Client: The target is a DUF1805 domain-containing protein from Bacteroidota: MELKKSTIMEEKLETIKLNNYTFTALTLPTENTIMLLIKGSRLIVSCGYFSIATATKLGDAMALVRGVNSIDDVLNAKILELSPEAKKLGIKLGQRAEDALIYSETIVK

The starting design is a 77-residue minibinder: SFPEEQRRIARQLKEADSPEEFEAGMAAQKRFVAKYGSLKDPARVIIVVLEHAADYDENPERRRAFRELLDEVKASQ

Predicted structure:
Amino acid sequence: MELKKSTIMEEKLETIKLNNYTFTALTLPTENTIMLLIKGSRLIVSCGYFSIATATKLGDAMALVRGVNSIDDVLNAKILELSPEAKKLGIKLGQRAEDALIYSETIVK
Amino acid sequence: SFPEEQRRIARQLKEADSPEEFEAGMAAQKRFVAKYGSLKDPARVIIVVLEHAADYDENPERRRAFRELLDEVKASQ
């Protein structure tokens, strides 16, 4: 009998560092998937469980990736969707999420 | 600090409205590269910033200048 990957995954909210910048990373398993999100001071990168439409309505800068099962997967994934505020920051479709997160921290509000 | 200094330089370059202002911003970026470009973590950030500017700046002359500096930074790695 094989346990579902999401049911044995430890949920955690952790601080990660990327090249002198600090981010909050969420790993939160559900019954059938893993909710994954990385939040910086400017940009949120998330899996498809979270809504670009909601981020758009709220005015949040958000980028979406798919096919991810860990925070490392998110960092290596290519951005598939962007909210308008993420586009205003200069984040681009197809950009690697780690690079987008680092880049977003180089921008003054 | 390194992160704050890079943010200031990025703003200076973004807000540059003349060739003279741009050259001042590039001079600042070059000094920053000289100060931090041999350190692994700061060099990674410098490369991310320069690649983005070299690919996406609206001005082709600015893109070329960023590309030239990017190539120098990568060659010193």

How does it sit?

Consultant: Its third helix lays Val45, Val48 and Val49 across a target surface that includes Tyr21, Ile102, Tyr103 and Thr106, with polar contacts on either side. Its first helix reaches the target's Asn20, Tyr21, Glu105, Thr106 and Val108. All structures and binding changes here are computed, and none is confirmed by experiment.

Client: Take tyrosine in place of Asp41 and aspartate in place of His52, both in the binder's third helix.

Consultant: Asp41 hydrogen-bonds to target Asn19, while His52 bonds to the backbone of target Gly90 and rests against target Tyr103. The mutant comes out behind in the prediction, with no reliable pose. Either polar attachment may be lost.

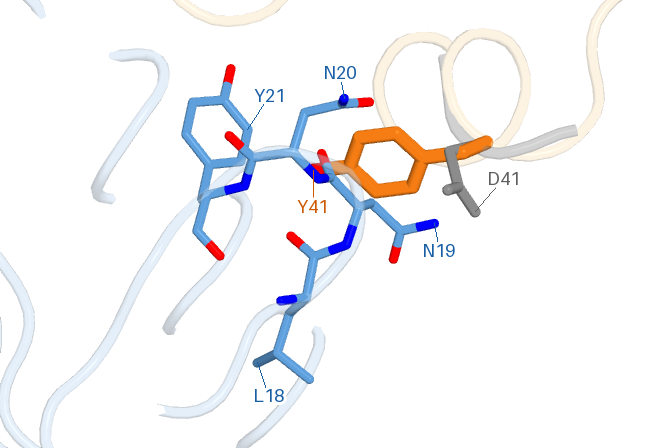
Tyrosine in place of Asp41, overlaid on the earlier pose near target Asn19 and Asn20, with the old side chain gray, the new one orange and target residues blue. Here and below, any dashes link polar atoms that lie close in one sampled model; the text follows the consensus of the predictions, so the two can differ.

Client: What about glutamine in place of Arg11 and asparagine in place of Asp71?

Consultant: Arg11, in the first helix, touches target Val108; Asp71, in the fourth, has no steady partner on the target. Predicted affinity is essentially unchanged, so the starting design stays. Glutamine still touches Val108, suggesting that this contact needs no charge.

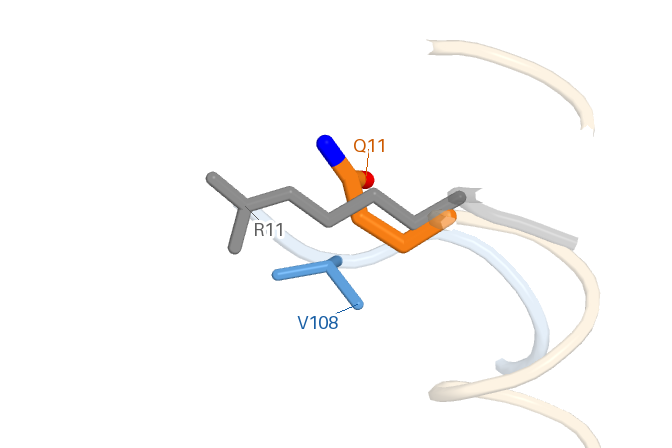
Glutamine in place of Arg11, beside target Val108.

Client: And arginine in place of Val48, with asparagine in place of His52?

Consultant: Val48 nestles against target Asp99, Ile102 and Tyr103, a helical turn from His52 and its bond to target Gly90. Predicted affinity decreases, and the binder's placement becomes uncertain. A long, charged arginine may fit that largely nonpolar spot poorly, though losing histidine could also matter.

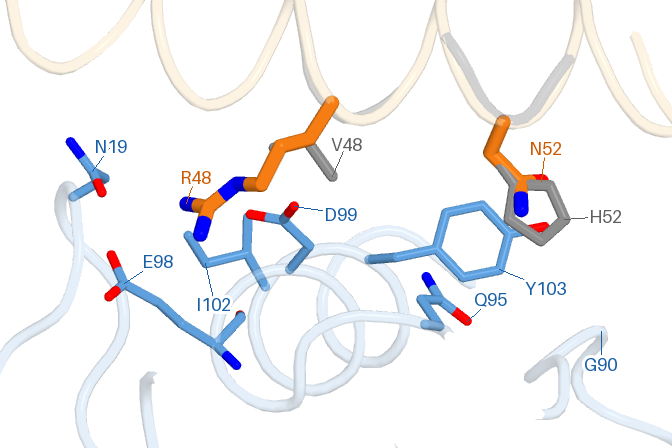
Arginine in place of Val48 and asparagine in place of His52, overlaid on the earlier pose near target Gly90, Ile102 and Tyr103.

Client: What does leucine in place of Arg44 do alone?

Consultant: Arg44, in the third helix, touches target Asn19 and forms a salt bridge with target Asp99, despite the target's positive Arg96 nearby. The mutation is predicted to diminish binding. No dependable pose emerges, but leucine cannot pair with an acid, so the salt bridge probably outweighs any repulsion.

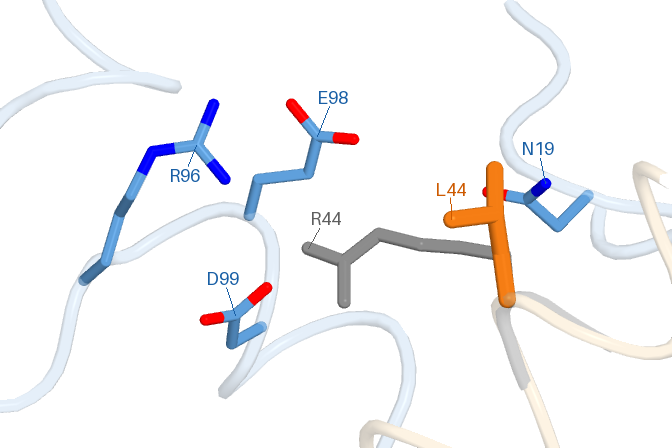
Leucine in place of Arg44, overlaid on the earlier pose near target Asn19, Arg96, Glu98 and Asp99.

Client: Suppose leucine in place of Arg44 comes with glutamate in place of Asp41.

Consultant: Both original residues touch target Asn19, and Arg44 also has its salt bridge. This pair comes out behind in the prediction, without a trustworthy pose. A longer acid at 41 apparently cannot make up for the missing arginine.

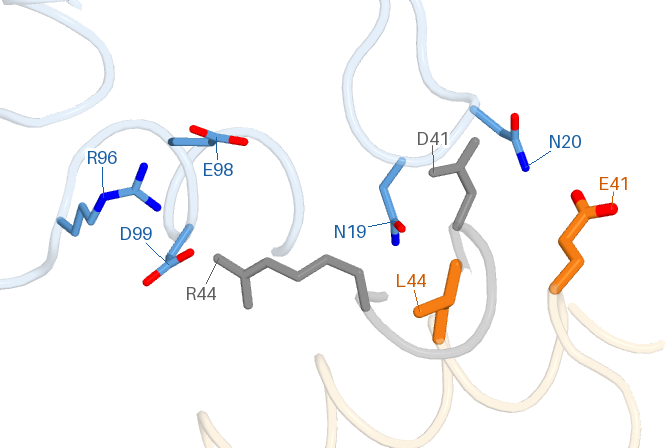
Leucine in place of Arg44 and glutamate in place of Asp41, near target Asn19 and Asp99.

Client: How about asparagine in place of Asp41 and phenylalanine in place of His52?

Consultant: The originals hydrogen-bond to target Asn19 and Gly90, respectively. Predicted affinity decreases, and the docking is unclear. Phenylalanine keeps a ring but lacks histidine's hydrogen-bonding nitrogens, a possible cause that cannot be separated from neutralizing Asp41.

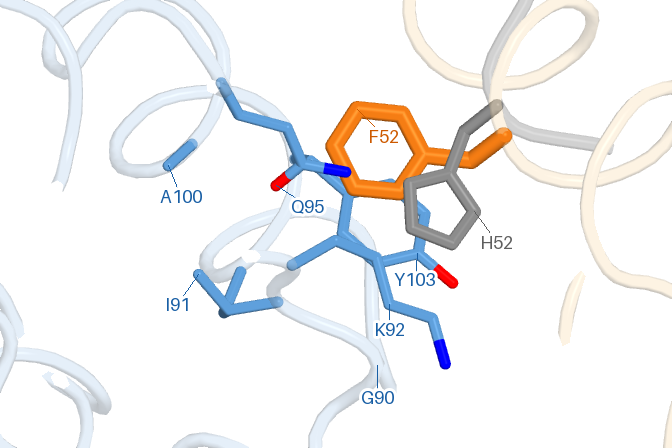
Phenylalanine in place of His52, near target Gly90, Lys92 and Tyr103.

Client: What of threonine in place of Ala10, with asparagine in place of Asp71?

Consultant: Ala10, in the first helix, grazes target Thr106, and Asp71 is off the interface. The mutant comes out ahead in the prediction and becomes the best design so far. Thr10 brushes target Thr106 and Ile107, Asn71 finds no partner, and some contact with target Asn19 is lost. The larger threonine may fill a gap, but such light contacts explain little.

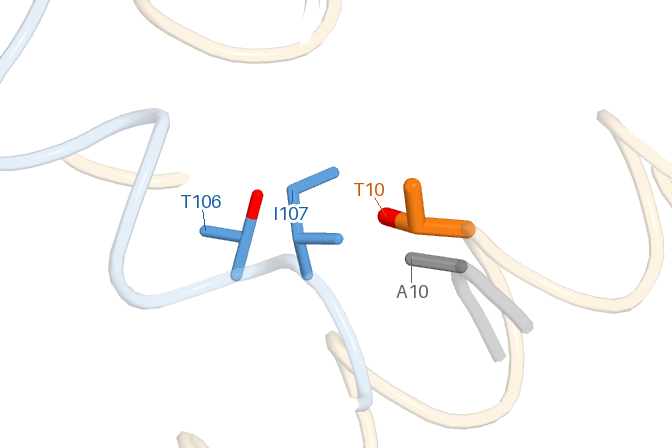
Threonine in place of Ala10, beside target Thr106 and Ile107.

Client: On that design, what about phenylalanine in place of Pro3 and glutamine in place of Val45?

Consultant: From the first and third helices, both originals lean on target Tyr21. Predicted affinity decreases sharply, leaving no credible pose. Phenylalanine may crowd the tyrosine, or polar glutamine may cover its ring less well than valine.

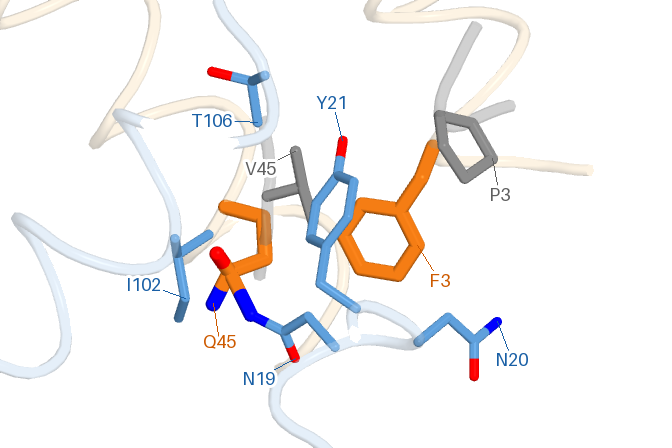
Glutamine in place of Val45 and phenylalanine in place of Pro3, near target Tyr21 and Ile102.

Client: And glutamine in place of Thr10, with tyrosine in place of Asp41?

Consultant: Thr10 skims target Thr106 and Ile107, and Asp41 still hydrogen-bonds to target Asn19. This mutant comes out far behind in the prediction and cannot be placed reliably. Both replacements are larger, so either might obstruct a close approach.

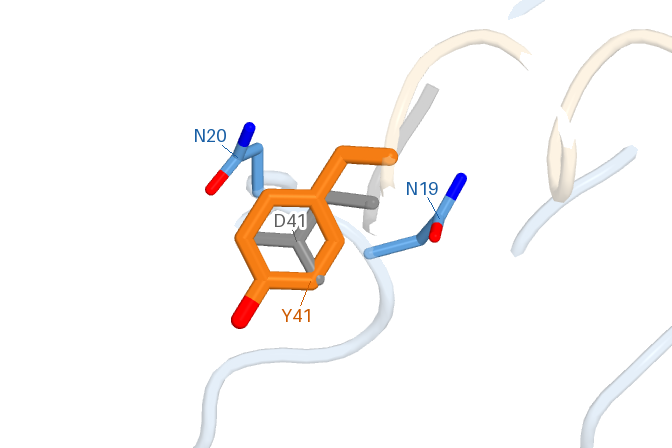
Tyrosine in place of Asp41, beside target Asn19 and Asn20.

Client: Consider alanine in place of Arg7 and methionine in place of Arg44.

Consultant: Arg7, in the first helix, holds target Glu105 by a salt bridge and a hydrogen bond to its backbone. Arg44 now pairs with target Glu98 and Asp99. The combination is predicted to diminish binding greatly, with no settled pose. Neither replacement can pair with those acids, which is the likely trouble.

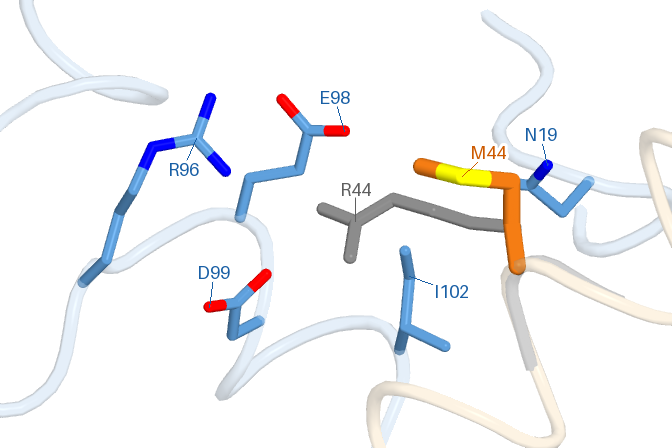
Methionine in place of Arg44, overlaid on the earlier pose near target Glu98 and Asp99.

Client: What happens with alanine in place of Thr10, glutamine in place of Arg11, leucine in place of Lys14 and aspartate in place of Asn71?

Consultant: Along the first helix, Thr10 grazes target Thr106 and Ile107, Arg11 meets target Val108, and Lys14 hydrogen-bonds to target Tyr103. Asn71 has no lasting contact. Predicted affinity decreases steeply, and the pose is uncertain. Undoing the earlier favorable pair probably contributes, but the four effects cannot be untangled.

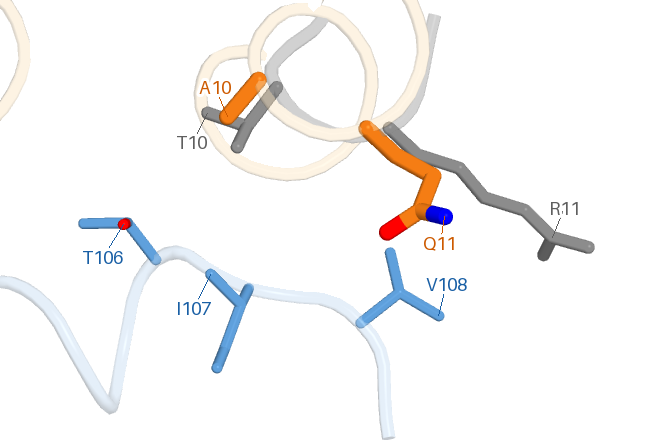
Glutamine in place of Arg11 and alanine in place of Thr10, near target Thr106, Ile107 and Val108.

Client: How does asparagine in place of Pro42 fare?

Consultant: Pro42, early in the third helix, makes no steady target contact. The mutation is predicted to boost binding and is kept. Asn42 hydrogen-bonds to target Asn20, which proline's side chain cannot do, and binder Val45 regains target Ile102. These gains seem to outweigh losing Arg7's salt bridge to target Glu105 and Asp41's hydrogen bond to target Asn19.

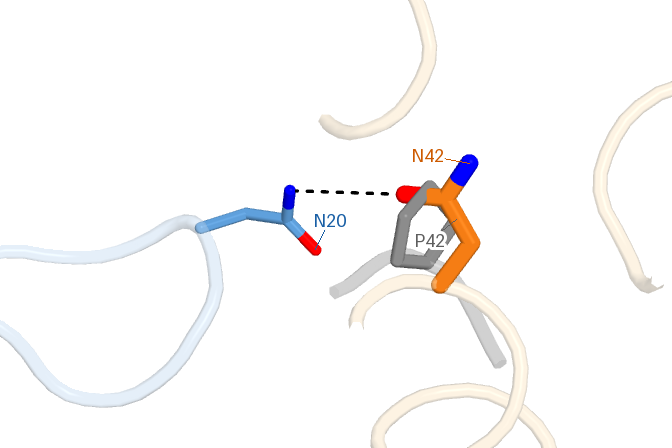
Asparagine in place of Pro42, beside target Asn20.

Client: And glutamine in place of Arg11, with isoleucine in place of Lys14?

Consultant: Arg11 rests on target Val108, and Lys14 bonds to target Tyr103. Predicted affinity increases, so both mutations carry forward. Gln11 keeps its Val108 contact, Ile14 only grazes Tyr103, and binder Thr10 settles against target Thr106. The lysine's bond appears dispensable, and the helix may seat better, though neither mutation alone can be credited.

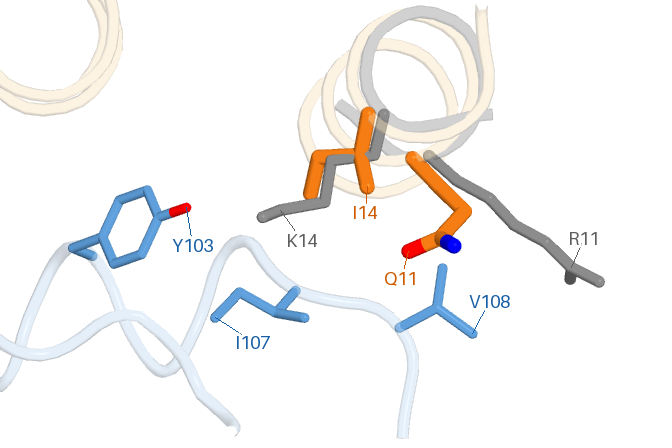
Glutamine in place of Arg11 and isoleucine in place of Lys14, near target Tyr103 and Val108.

Client: Take valine in place of Phe2, asparagine in place of Asp41, aspartate in place of Asn42 and leucine in place of Val49.

Consultant: Phe2, in the first helix, lies against target Asn20, which Asn42 bonds to and Asp41 brushes. Val49 touches target Thr106. In the prediction this comes out far behind, with no convincing pose. Three mutations could disturb the hold on one target loop, and leucine may be too large beside Thr106.

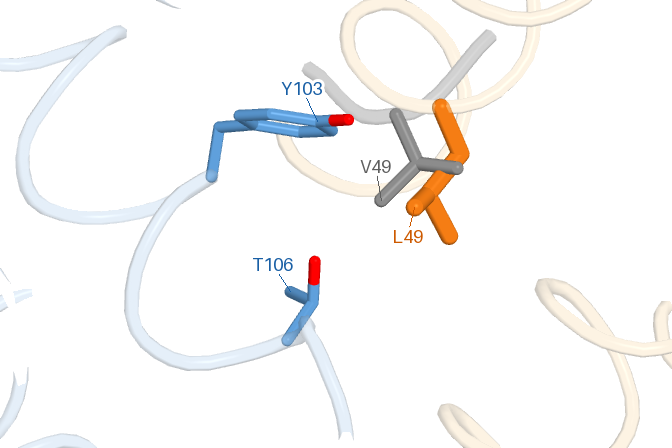
Leucine in place of Val49, near target Tyr103 and Thr106.

Client: What about leucine in place of Pro3 and tyrosine in place of Asp41?

Consultant: Pro3 sits on target Tyr21, while Asp41 lightly touches target Asn19 and Asn20. Predicted affinity decreases greatly. The replacements keep those contacts, but Asn42 loses its bond to target Asn20, Thr10 loosens from target Thr106, and Arg7 leaves target Ile107 and nears the target's like-charged Arg42. Added bulk at either position may shift the whole binder.

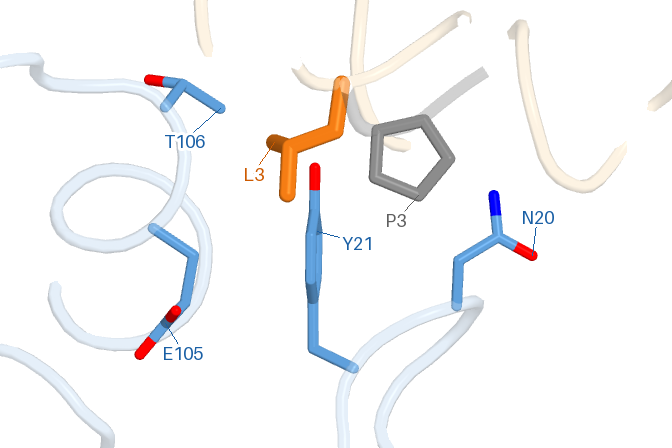
Leucine in place of Pro3, near target Asn20 and Tyr21.

Client: Suppose we have valine in place of Phe32 and alanine in place of Arg64.

Consultant: These lie in the second and fourth helices, neither in steady contact with the target. The mutant comes out ahead in the prediction and is now the best design so far. The new residues also stay off the interface, although binder Asp41 rests against target Asn19 again. Any effect is presumably indirect.

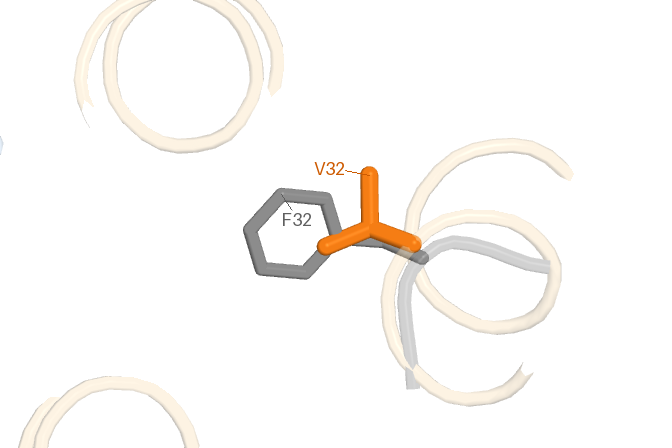
Valine in place of Phe32, with no target residue close enough to draw.

Client: And valine in place of Pro3, with valine in place of Ile9?

Consultant: Pro3 now only skims target Asn20 and Tyr21; Ile9, in the same helix, has no target partner. Together they are predicted to boost binding, and both are retained. Val3 sits more fully against both target residues, while Val9 stays clear. A compact branched side chain may suit position 3 better than leucine or phenylalanine, though each comes with another mutation.

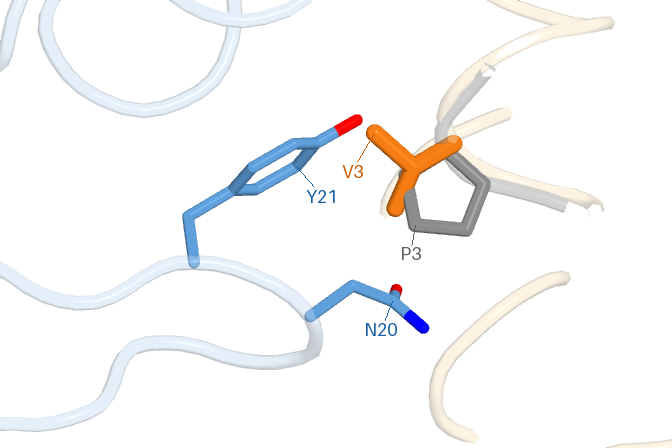
Valine in place of Pro3, beside target Asn20 and Tyr21.

Client: How about glutamine in place of Phe2 and phenylalanine in place of Arg44?

Consultant: Phe2 covers target Asn20, and Arg44 forms salt bridges with target Glu98 and Asp99. Predicted affinity decreases by a wide margin, and no reliable pose remains. That fits a need for positive charge at 44, although losing the ring at 2 may add to the cost.

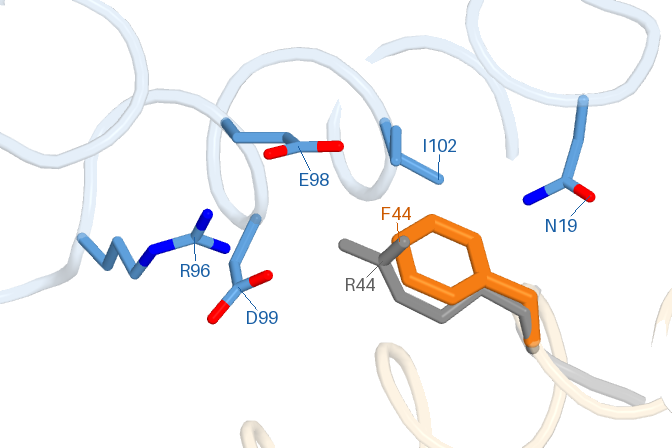
Phenylalanine in place of Arg44, near target Arg96, Glu98 and Asp99.

Client: What of methionine in place of Gln12, alanine in place of Gly25, glycine in place of Ala53 and alanine in place of Leu70?

Consultant: There is one in each helix, and none steadily touches the target. Predicted affinity increases, and all four are kept. They remain off the interface, but binder Gln6 now meets target Thr106, and binder Thr10 hydrogen-bonds to it. The helices may adjust subtly, though the contacts do not reveal which mutation matters.

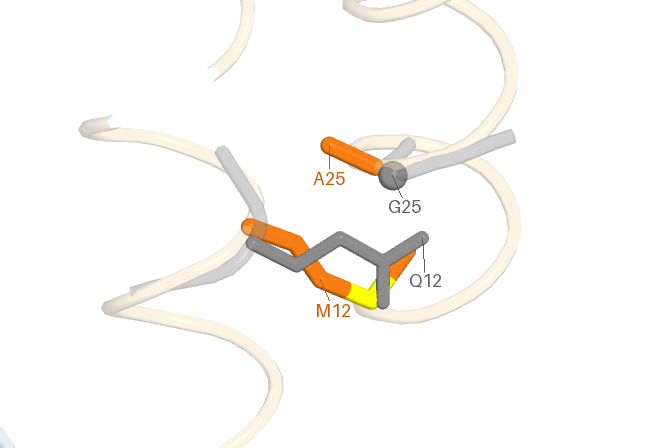
Methionine in place of Gln12 and alanine in place of Gly25, with no target residue close enough to draw.

Client: Which design is best overall?

Consultant: That last mutant, which comes out far ahead of the start in the prediction and has a confidently modelled interface: SFVEEQRRVTQMLIEADSPEEFEAAMAAQKRVVAKYGSLKDNARVIIVVLEHGADYDENPERRAAFRELANEVKASQ

It carries Val3, Val9, Thr10, Gln11, Met12, Ile14, Ala25, Val32, Asn42, Gly53, Ala64, Ala70 and Asn71.

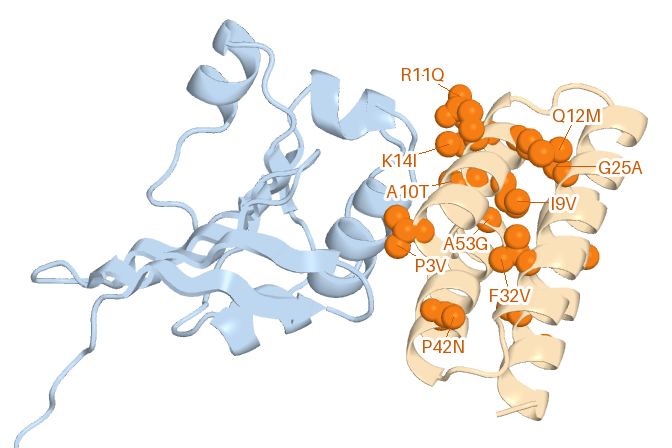
The final complex, with the target pale blue, the binder pale orange and side chains that differ from the start as orange spheres.

Client: So what does this target want from a binder?

Consultant: The predictions favor a compact nonpolar center with polar attachments around it. On the third helix, that means valines at 45, 48 and 49 against target Tyr21, Ile102, Tyr103 and Thr106. Beside them, Arg44 pairs with target Glu98 and Asp99, while Asp41, Asn42 and His52 hydrogen-bond to target Asn19, Asn20 and Gly90, respectively. On the first helix, they favor Phe2 and Val3 against target Asn20 and Tyr21, Arg7 at the backbone of target Glu105, and a small hydroxyl-bearing side chain at 10 for target Thr106. Positions 11 and 14 need no charge.

The predictions argue against nonpolar residues at 44 and, more tentatively, against bulk at 3 or 41, long polar side chains at 45 or 48, and replacing His52. Only Arg44 and Asn42 are supported by single mutations; the rest is inferred from combinations.